The binder, an antibody Fv, covered a helical surface of the bacterial exodeoxyribonuclease 7 small subunit, where aliphatic side chains and a tyrosine lay among glutamates and an arginine. All structures and changes in binding described here were predicted, not measured.

Target sequence: MAESDANADIASMSFEQALQELEKIVESLEQGNVELEKSIGYYERGEKLRDHCQKLLGAAEAKVEKIRLNADGKPAGTEPLDPE

Starting binder: VH: EVQLVESGGGLVQPGGSLRLSCAASGFSFSVSYMNWVRQAPGKGLEWVGEIEPPARSYTTHYAESVKGRFTISRDDSKNSLYLQMNSLKTEDTAVYYCARKLPFWMLGSSDYNYEDPWGQGTTVTVSS VL: DIVMTQTPLSLSVTPGQPASISCKSSQSLVYFQGINLLNWVLQKPGQSPQRLIYEASNRDSGVPDRFSGSGSGTDFTLKISRVEAEDVGVYYCMQSLSLLTFGQGTKLEIK

Here is the predicted structure of the unmutated complex.
């Protein structure tokens, strides 16, 4: 069984890298000549890229809220931003 | 260039069976969620069911009114969607349309969603 | 299931006058990046449905700019700035966030 994850590289991508790769997958699919096995791979990778973007976006929103609190003169820097 | 063409409709007696087909072209069928939608005479649009793409294991969902009687299938090598209708009732009389739904990760990232036409539909009449 | 409620269910409009159709969903239709998965579909008499608006506010190719969609979350509106005779038919809102569901339809007639 091939347990190596062809999508393992996604976890290390920045938001911009993941979004750019997602856009390339969409462009490839728009051309309409994708064979079935390749389209399954594109679907799986596209879904994971979107999930990664969503995860990073959520983390960025939490960080922005903490910065806003600091700029408002409230006590700063003591709240954990990303509890696992 | 996105096209959906339904076929296989006809007149059938209650209790009968009929198989509808939908030929798709101009888009990546194998990543799409495919749907059947119907419209009874003088009524609104009613969702019938959905089949998920191969990467989602062809999972199917049905409206309660057809569950157990209708079966959706697809052949991605032929870009074709099917609806097997068994134990037909007079209330199944309608024009049947196929419709696509793109996976969420394709939305908002390109012009891919610029066309989403409806076909002409195929008419099913269930009557004594 | 996401319930779609249209109002009004029927409109009778003098040619050249505006028309407005409301669609409310039982759940937010907002998806990733703020995209609202709400479509407007017109079915002219004797014809198949045709999509007019996608993602709440984007007109399909060939749709006149007198049609505009707006709204976000659960409340959406289709406006026709000046109704013409060719606009008669039944207008449906449809959501594609989950299993497809449709509003009841709004029949537009010319008086």
């Amino acid at each position: 069984m091939a347990e190596s994850d062809a999508n393992a590289d996604i976890a290390s991508m920045s938001f911009e890298q993941a979004l750019q790769e997602l856009e390339k997958i969409v462009e490839s699919l728009e051309q309409g000549n994708v064979e079935l096995e390749k389209s399954i791979g594109y679907y799986e990778r596209g879904e994971k890229l979107r999930d990664h973007c969503q995860k990073l976006l959520g983390a960025a929103e939490a960080k922005v809220e903490k910065i806003r609190l600091n700029a408002d003169g409230k006590p700063a820097g003591t709240e954990p931003l990303d509890p696992e | 260039e996105v096209q959906l063409v339904e076929s296989g409709g006809g007149l059938v007696q209650p209790g009968g069976s009929l198989r509808l087909s939908c030929a798709a072209s101009g888009f990546s069928f194998s990543v799409s969620y495919m749907n059947w939608v119907r419209q009874a005479p003088g009524k609104g649009l009613e969702w019938v069911g959905e089949i998920e793409p191969p990467a989602r294991s062809y999972t199917t969902h049905y409206a309660e009114s057809v569950k157990g009687r209708f079966t959706i299938s697809r052949d991605d090598s032929k870009n074709s969607l099917y609806l097997q209708m068994n134990s037909l009732k007079t209330e199944d009389t309608a024009v049947y349309y196929c419709a696509r739904k793109l996976p969420f990760w394709m939305l908002g990232s390109s012009d891919y969603n610029y066309e989403d036409p409806w076909g002409q539909g195929t008419t099913v009449t269930v009557s004594s | 299931d996401i319930v779609m409620t249209q109002t009004p269910l029927s409109l009778s409009v003098t040619p050249g006058q505006p028309a407005s159709i409301s669609c409310k969903s039982s759940q937010s239709l907002v998806y990733f990046q703020g995209i609202n998965l709400l479509n407007w579909v017109l079915q002219k008499p004797g014809q198949s449905p045709q999509r007019l608006i996608y993602e709440a506010s984007n007109r399909d190719s060939g749709v006149p700019d007198r049609f505009s969609g707006s709204g976000s979350g659960t409340d959406f509106t289709l406006k026709i700035s000046r109704v013409e005779a060719e606009d008669v038919g039944v207008y449906y809102c449809m959501q594609s966030l989950s299993l497809l569901t449709f509003g009841q339809g709004t029949k537009l007639e010319i008086k």

Residues are numbered sequentially along each chain, not by an antibody scheme. Each design was made from and compared with the parent sequence, meaning the best one up to that point.

The first design carried heavy-chain Ser28→Asn/Tyr33→Trp in CDR-H1. Ser28 had hydrogen-bonded to the backbone of target Leu29, and Tyr33 had both rested on and hydrogen-bonded to target Tyr43. The predicted binding outlook was negative. No reliable pose emerged, so the cause was uncertain, although either change could have disturbed a hydrogen bond.

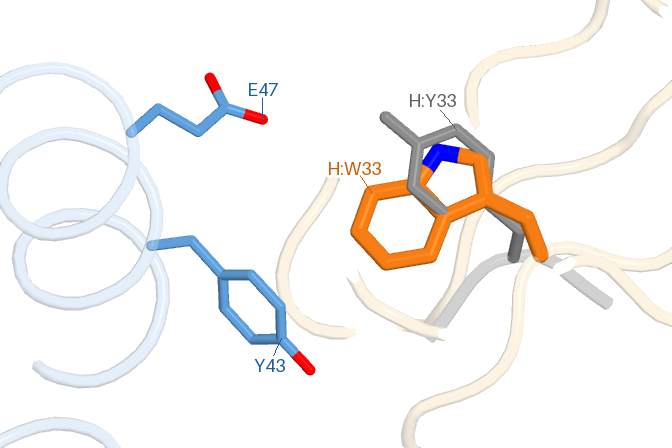
Heavy-chain Tyr33→Trp is shown beside target Tyr43 and Glu47, with the old side chain gray, the new one orange and target residues blue. In every panel, a dashed line is a polar contact in that particular model; the text goes by what most predictions agree on, which may be fewer bonds.

Heavy-chain Arg56→Tyr/Trp105→His altered a CDR-H2 arginine that formed a salt bridge with target Glu47, and a CDR-H3 tryptophan that spanned target Leu22, Ile25, Tyr43, Gly46 and their neighbors. These changes were expected to lower affinity, and the starting sequence remained the parent. The binder could not be placed with confidence. Tyrosine lacks arginine's charge, and histidine presumably covered less of the hydrophobic patch.

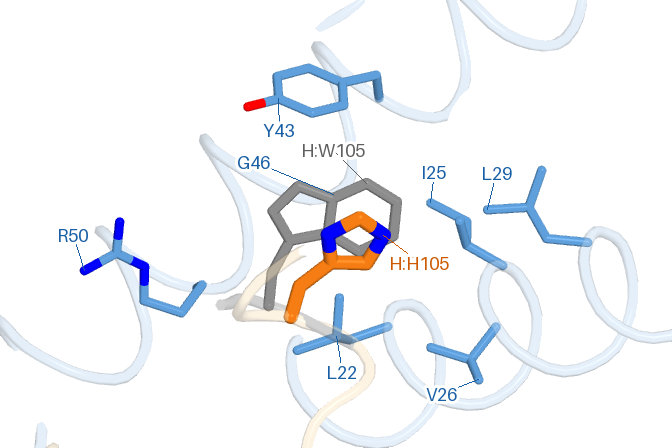
Heavy-chain Trp105→His is overlaid on the parent pose near target Leu22, Ile25, Tyr43 and Arg50.

Heavy-chain Phe104→Leu/Asp111→Asn changed two CDR-H3 residues: Phe104 had no consistent target contact, and Asp111 only grazed target Glu30. In the prediction, the pair seemed to enhance affinity, and this design became the parent sequence. Asn111 hydrogen-bonded to target Glu23 and lay against Val26 and Glu27, while Leu104 made no lasting contact. Heavy-chain Ser109 also gained a hydrogen bond to target Glu23, and the loop backbone bonded to target Arg50, although some packing was lost. Removing a negative charge plausibly let the loop approach this acidic stretch, but neither change was tested alone.

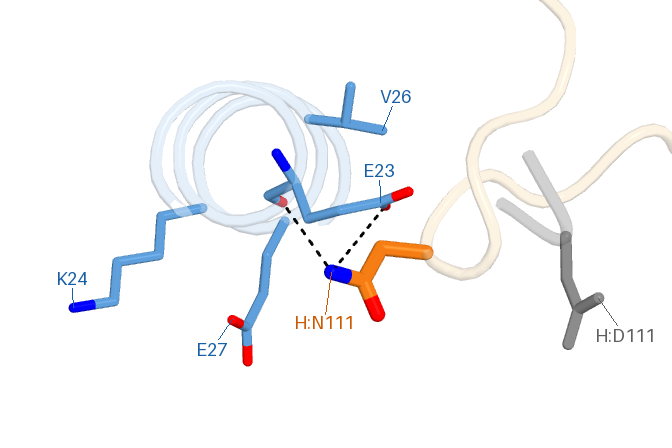
Heavy-chain Asp111→Asn is shown near target Glu23, Val26 and Glu27, with the parent overlaid on the new pose.

Heavy-chain Val31→Asp/Tyr112→Lys replaced a CDR-H1 valine lying on target Leu29 and Tyr43 and a CDR-H3 tyrosine lying on target Val26. With these changes, the binder was expected to bind much less tightly. The model gave no dependable pose, but placing charges against nonpolar surface would likely carry a desolvation cost.

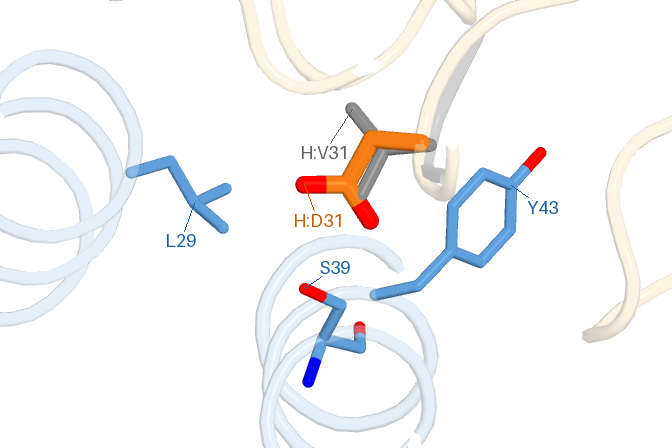
Heavy-chain Val31→Asp is overlaid on the parent pose beside target Leu29, Ser39 and Tyr43.

The next design combined heavy-chain Ala55→Phe/Trp105→Leu/Tyr112→Leu. Ala55 in CDR-H2 had fitted against target Ile40 and Tyr43, Trp105 had reached from target Leu22 to Arg50, and Tyr112 had touched target Val26. When these changes were applied, binding was predicted to weaken greatly. Without a trustworthy pose, crowding at position 55 and lost coverage at 105 remained only possible explanations.

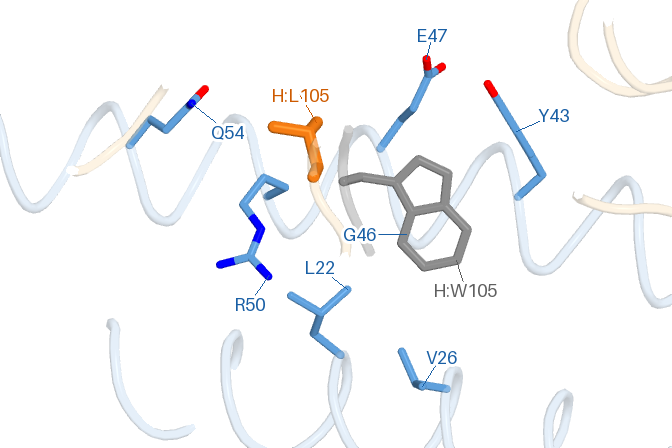
Heavy-chain Trp105→Leu is overlaid on the parent pose near target Leu22, Tyr43 and Arg50.

In heavy-chain Val31→Trp/Asn111→His/Asn113→Lys, the old residues had respectively contacted target Leu29 and Tyr43, hydrogen-bonded to Glu23, and brushed Glu30. The computed verdict was that binding worsened. Trp31 kept the valine's contacts, reached target Ile25 and hydrogen-bonded to target Ser39. His111 retained only target Glu27, and Lys113 stayed marginal. The bulkier residue at 31 may have shifted the fit, but the contacts did not single out a cause.

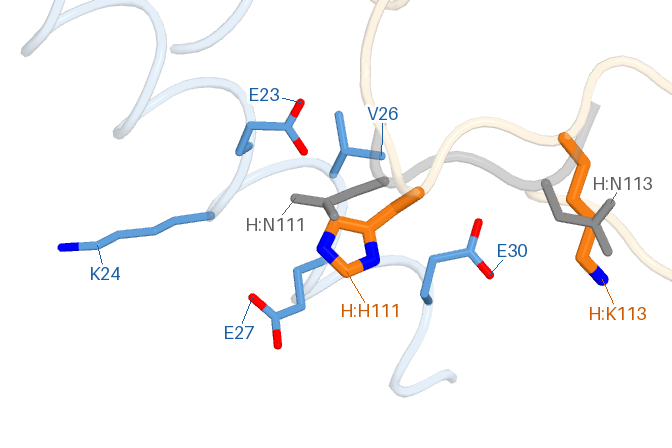
Heavy-chain Asn111→His/Asn113→Lys is shown with target Glu23, Glu27 and Glu30.

Heavy-chain Ser28→Phe/Asn113→Phe put aromatic rings where serine had met target Leu29 and asparagine had skimmed target Glu30. The modelled binding outlook was strongly negative. No pose was well defined, and these positions may simply have been poorly suited to large nonpolar groups.

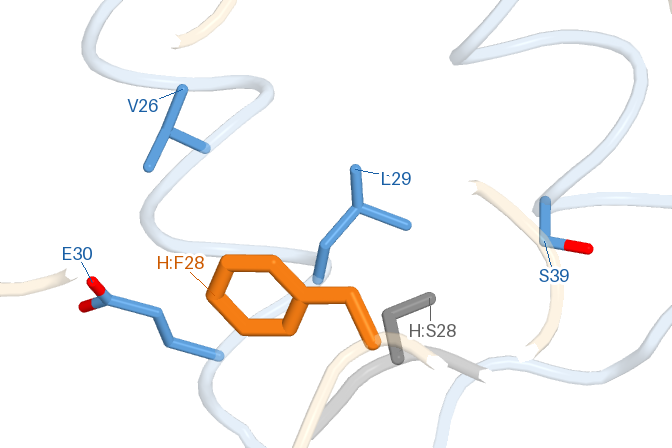
Heavy-chain Ser28→Phe is shown near target Leu29, Glu30 and Ser39.

Heavy-chain Trp105→Met/Leu107→Tyr changed the broadly packed tryptophan and a nearby leucine, both of which had bonded to target Arg50 through their backbones. The pair was expected to lower affinity sharply. The binder adopted a different pose, with Met105 against target Leu19, Leu22, Glu23 and Val26, and Tyr107 scarcely reaching target Arg50 and Gln54. A flexible methionine probably could not bridge the site as the flat indole ring had.

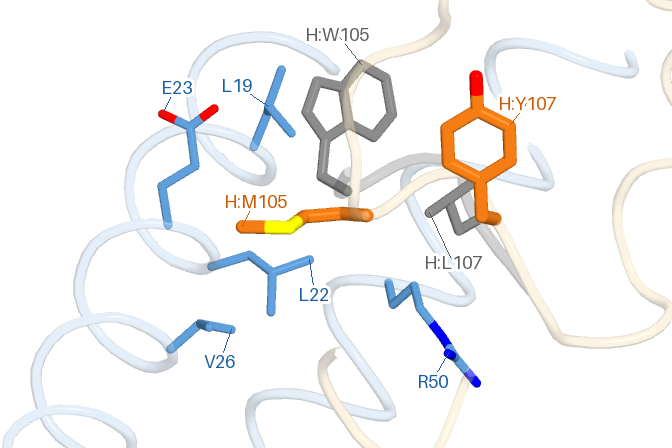
Heavy-chain Trp105→Met/Leu107→Tyr is shown near target Leu19, Leu22 and Arg50, with the parent overlaid on the new pose.

Heavy-chain Tyr33→Met/Asn111→His/Tyr112→Leu replaced the hydrogen-bond partners of target Tyr43 and Glu23, along with the tyrosine on target Val26. With these changes, the binder was expected to bind more tightly, and the design became the parent sequence. His111 lay along target Glu23, Val26 and Glu27, and Leu112 met target Val26 and Glu30. Met33 hardly reached target Tyr43, and heavy-chain Ser28 lost its contact with target Leu29. Better CDR-H3 packing may have outweighed the lost hydrogen bonds, though no single change could be credited.

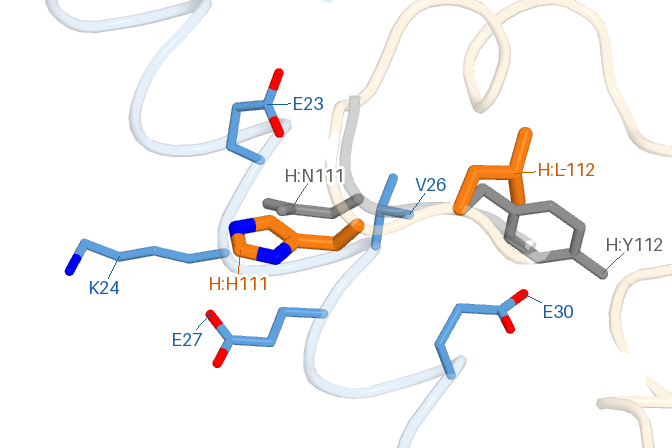
Heavy-chain Asn111→His/Tyr112→Leu is shown with target Glu23, Val26, Glu27 and Glu30.

Heavy-chain Leu104→Tyr was then paired with light-chain Tyr31→Arg in CDR-L1. Both old residues had lightly touched target Arg50, and the tyrosine also grazed Gln54. When the pair was applied, binding was predicted to weaken markedly. The complex was not reliably modelled, but repulsion between the new arginine and target Arg50 was a plausible contributor.

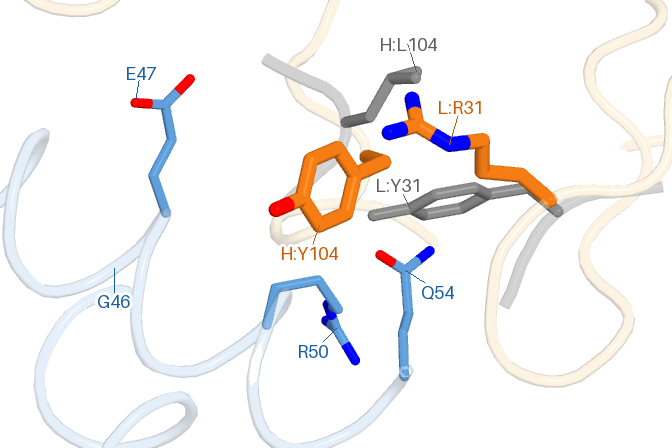
Heavy-chain Leu104→Tyr and light-chain Tyr31→Arg are overlaid on the parent pose near target Arg50 and Gln54.

Heavy-chain Pro54→Leu/Trp105→Lys exchanged a CDR-H2 proline resting on target Ile40 and the tryptophan between target Leu22 and Arg50. The computed verdict was much poorer binding, with no convincing pose. Lysine presumably suited neither the nonpolar patch nor the nearby arginine, and losing proline may have loosened CDR-H2.

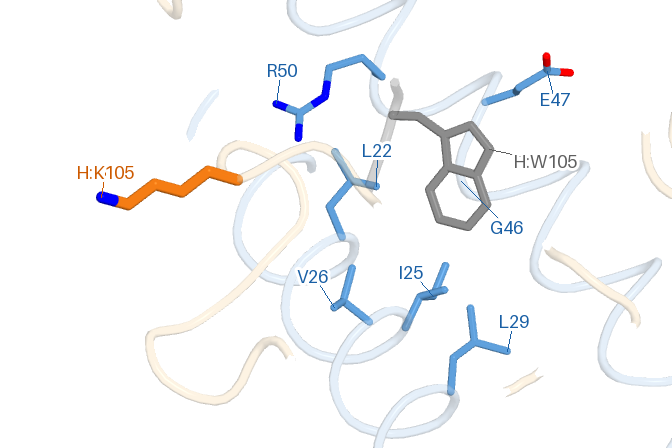
Heavy-chain Trp105→Lys is overlaid on the parent pose near target Leu22, Glu47 and Arg50.

Another design joined heavy-chain Ala55→Leu/Leu104→Tyr with light-chain Phe32→Thr. The alanine had adjoined target Ile40 and Tyr43, the leucine had brushed target Arg50, and the phenylalanine had covered a patch including target Phe15, Leu19, Cys53 and Leu57. In the model, the combination seemed to diminish affinity greatly. Placement was uncertain, but threonine was probably too small for that patch, and leucine may have crowded position 55.

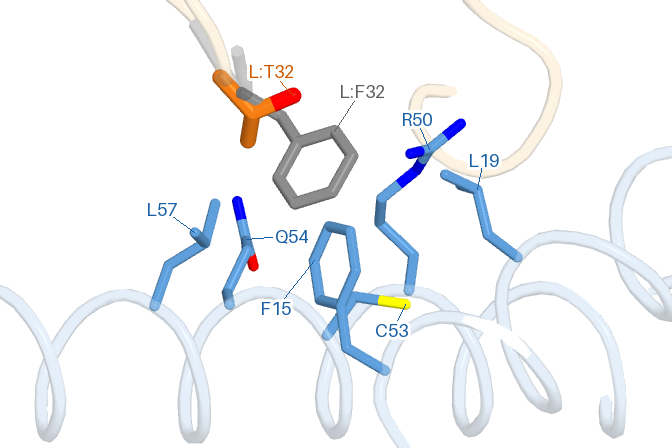
Light-chain Phe32→Thr is overlaid on the parent pose among target Phe15, Leu19, Cys53 and Leu57.

Heavy-chain Ser109→Lys/His111→Leu altered a serine hydrogen-bonded to target Glu23 and the histidine along target Glu23, Val26 and Glu27. With this pair, the binder was expected to bind far less tightly. Lys109 found no stable partner despite the nearby glutamates, Leu111 only skimmed target Val26 and Glu30, and heavy-chain Ser110 lost its backbone bond to target Glu23. This suggested that local fit mattered more than complementary charge.

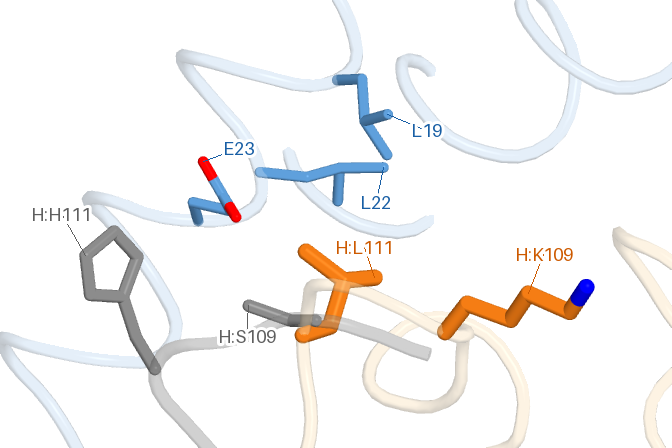
Heavy-chain Ser109→Lys/His111→Leu is shown near target Leu19, Leu22 and Glu23, with the parent overlaid on the new pose.

Heavy-chain Trp105→Phe/His111→Asn kept an aromatic ring at the site between target Leu22 and Arg50 and returned asparagine to the position beside target Glu23. Once both were applied, binding was predicted to weaken substantially. Phe105 held target Tyr43, Gly46, Glu47 and Arg50 and gained Leu29, but missed Leu22 and Ile25. Asn111 made no consistent contact, and heavy-chain Ser109 and Ser110 lost their bonds to target Glu23. Because asparagine had served in an earlier parent sequence, the smaller ring was the likelier cause.

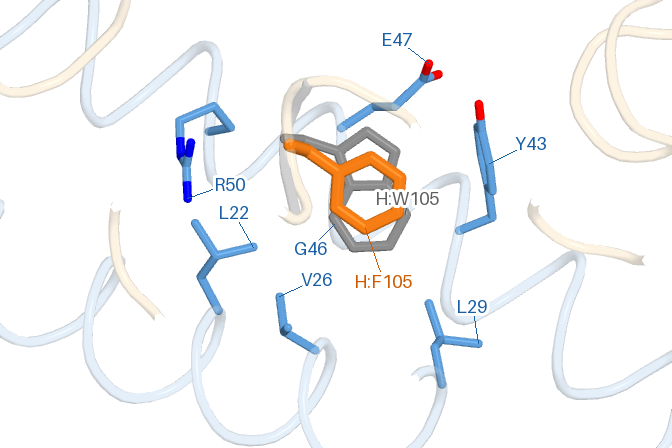
Heavy-chain Trp105→Phe is shown with target Leu22, Leu29, Tyr43 and Arg50.

Heavy-chain Met33→Tyr/Gly108→Leu changed residues that had only grazed target Tyr43 and Glu23, respectively. The computed verdict was improved binding, and both changes were kept. Tyr33 again packed against and hydrogen-bonded to target Tyr43, while Leu108 in CDR-H3 reached target Leu19, Leu22 and Arg50. Together these gains apparently outweighed the loss of the salt bridge to target Glu47 and the backbone bonds to target Arg50.

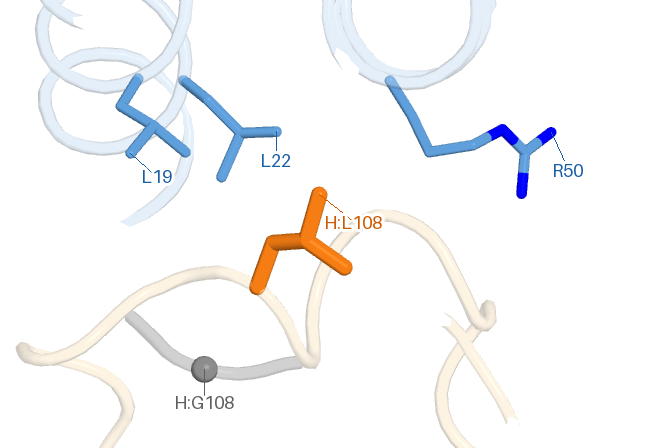
Heavy-chain Gly108→Leu is shown beside target Leu19, Leu22 and Arg50.

That design was the best overall, with a confidently modelled interface and far better predicted binding than the start. Its net changes were heavy-chain Phe104→Leu/Gly108→Leu/Asp111→His/Tyr112→Leu.

Final binder: VH: EVQLVESGGGLVQPGGSLRLSCAASGFSFSVSYMNWVRQAPGKGLEWVGEIEPPARSYTTHYAESVKGRFTISRDDSKNSLYLQMNSLKTEDTAVYYCARKLPLWMLLSSHLNYEDPWGQGTTVTVSS VL: DIVMTQTPLSLSVTPGQPASISCKSSQSLVYFQGINLLNWVLQKPGQSPQRLIYEASNRDSGVPDRFSGSGSGTDFTLKISRVEAEDVGVYYCMQSLSLLTFGQGTKLEIK

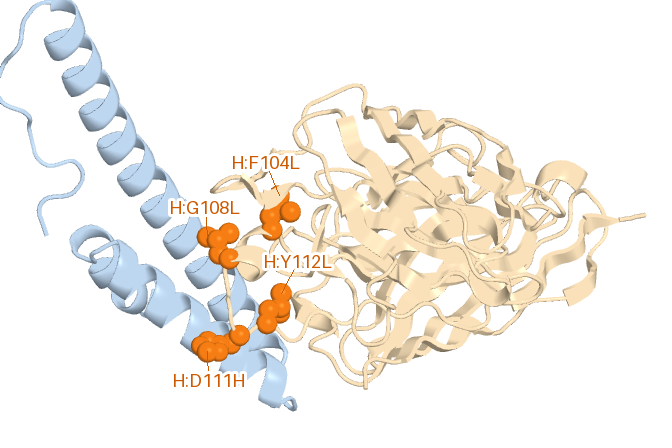
The final complex is shown with the target pale blue, the binder pale orange and side chains that differ from the start as orange spheres.

The predictions favored broad hydrophobic coverage of this target, edged by neutral hydrogen-bonding groups. Because changes always came in combination, the preferences at single positions were inferences. Heavy-chain Trp105 appeared central, as every design that replaced it fared worse. Heavy-chain Leu108 and light-chain Phe32 extended coverage toward target Leu19, Phe15 and Leu57. Around target Tyr43 and Ile40, the favored heavy-chain residues were the compact Val31, Pro54 and Ala55, with Tyr33 supplying a hydrogen bond, although methionine was tolerated there.

Along the acidic stretch, the predictions favored heavy-chain Ser109 and Ser110 as partners for target Glu23, and asparagine or histidine over aspartate at heavy-chain 111. Positions 104, 111 and 112 of that chain made no steady contacts in the final model, so their roles remained less certain. The changes to avoid were smaller side chains at heavy-chain 105 or light-chain 32, added bulk at heavy-chain 28, 31 or 55, charges against nonpolar surface, and a positive charge at heavy-chain 109 or light-chain 31.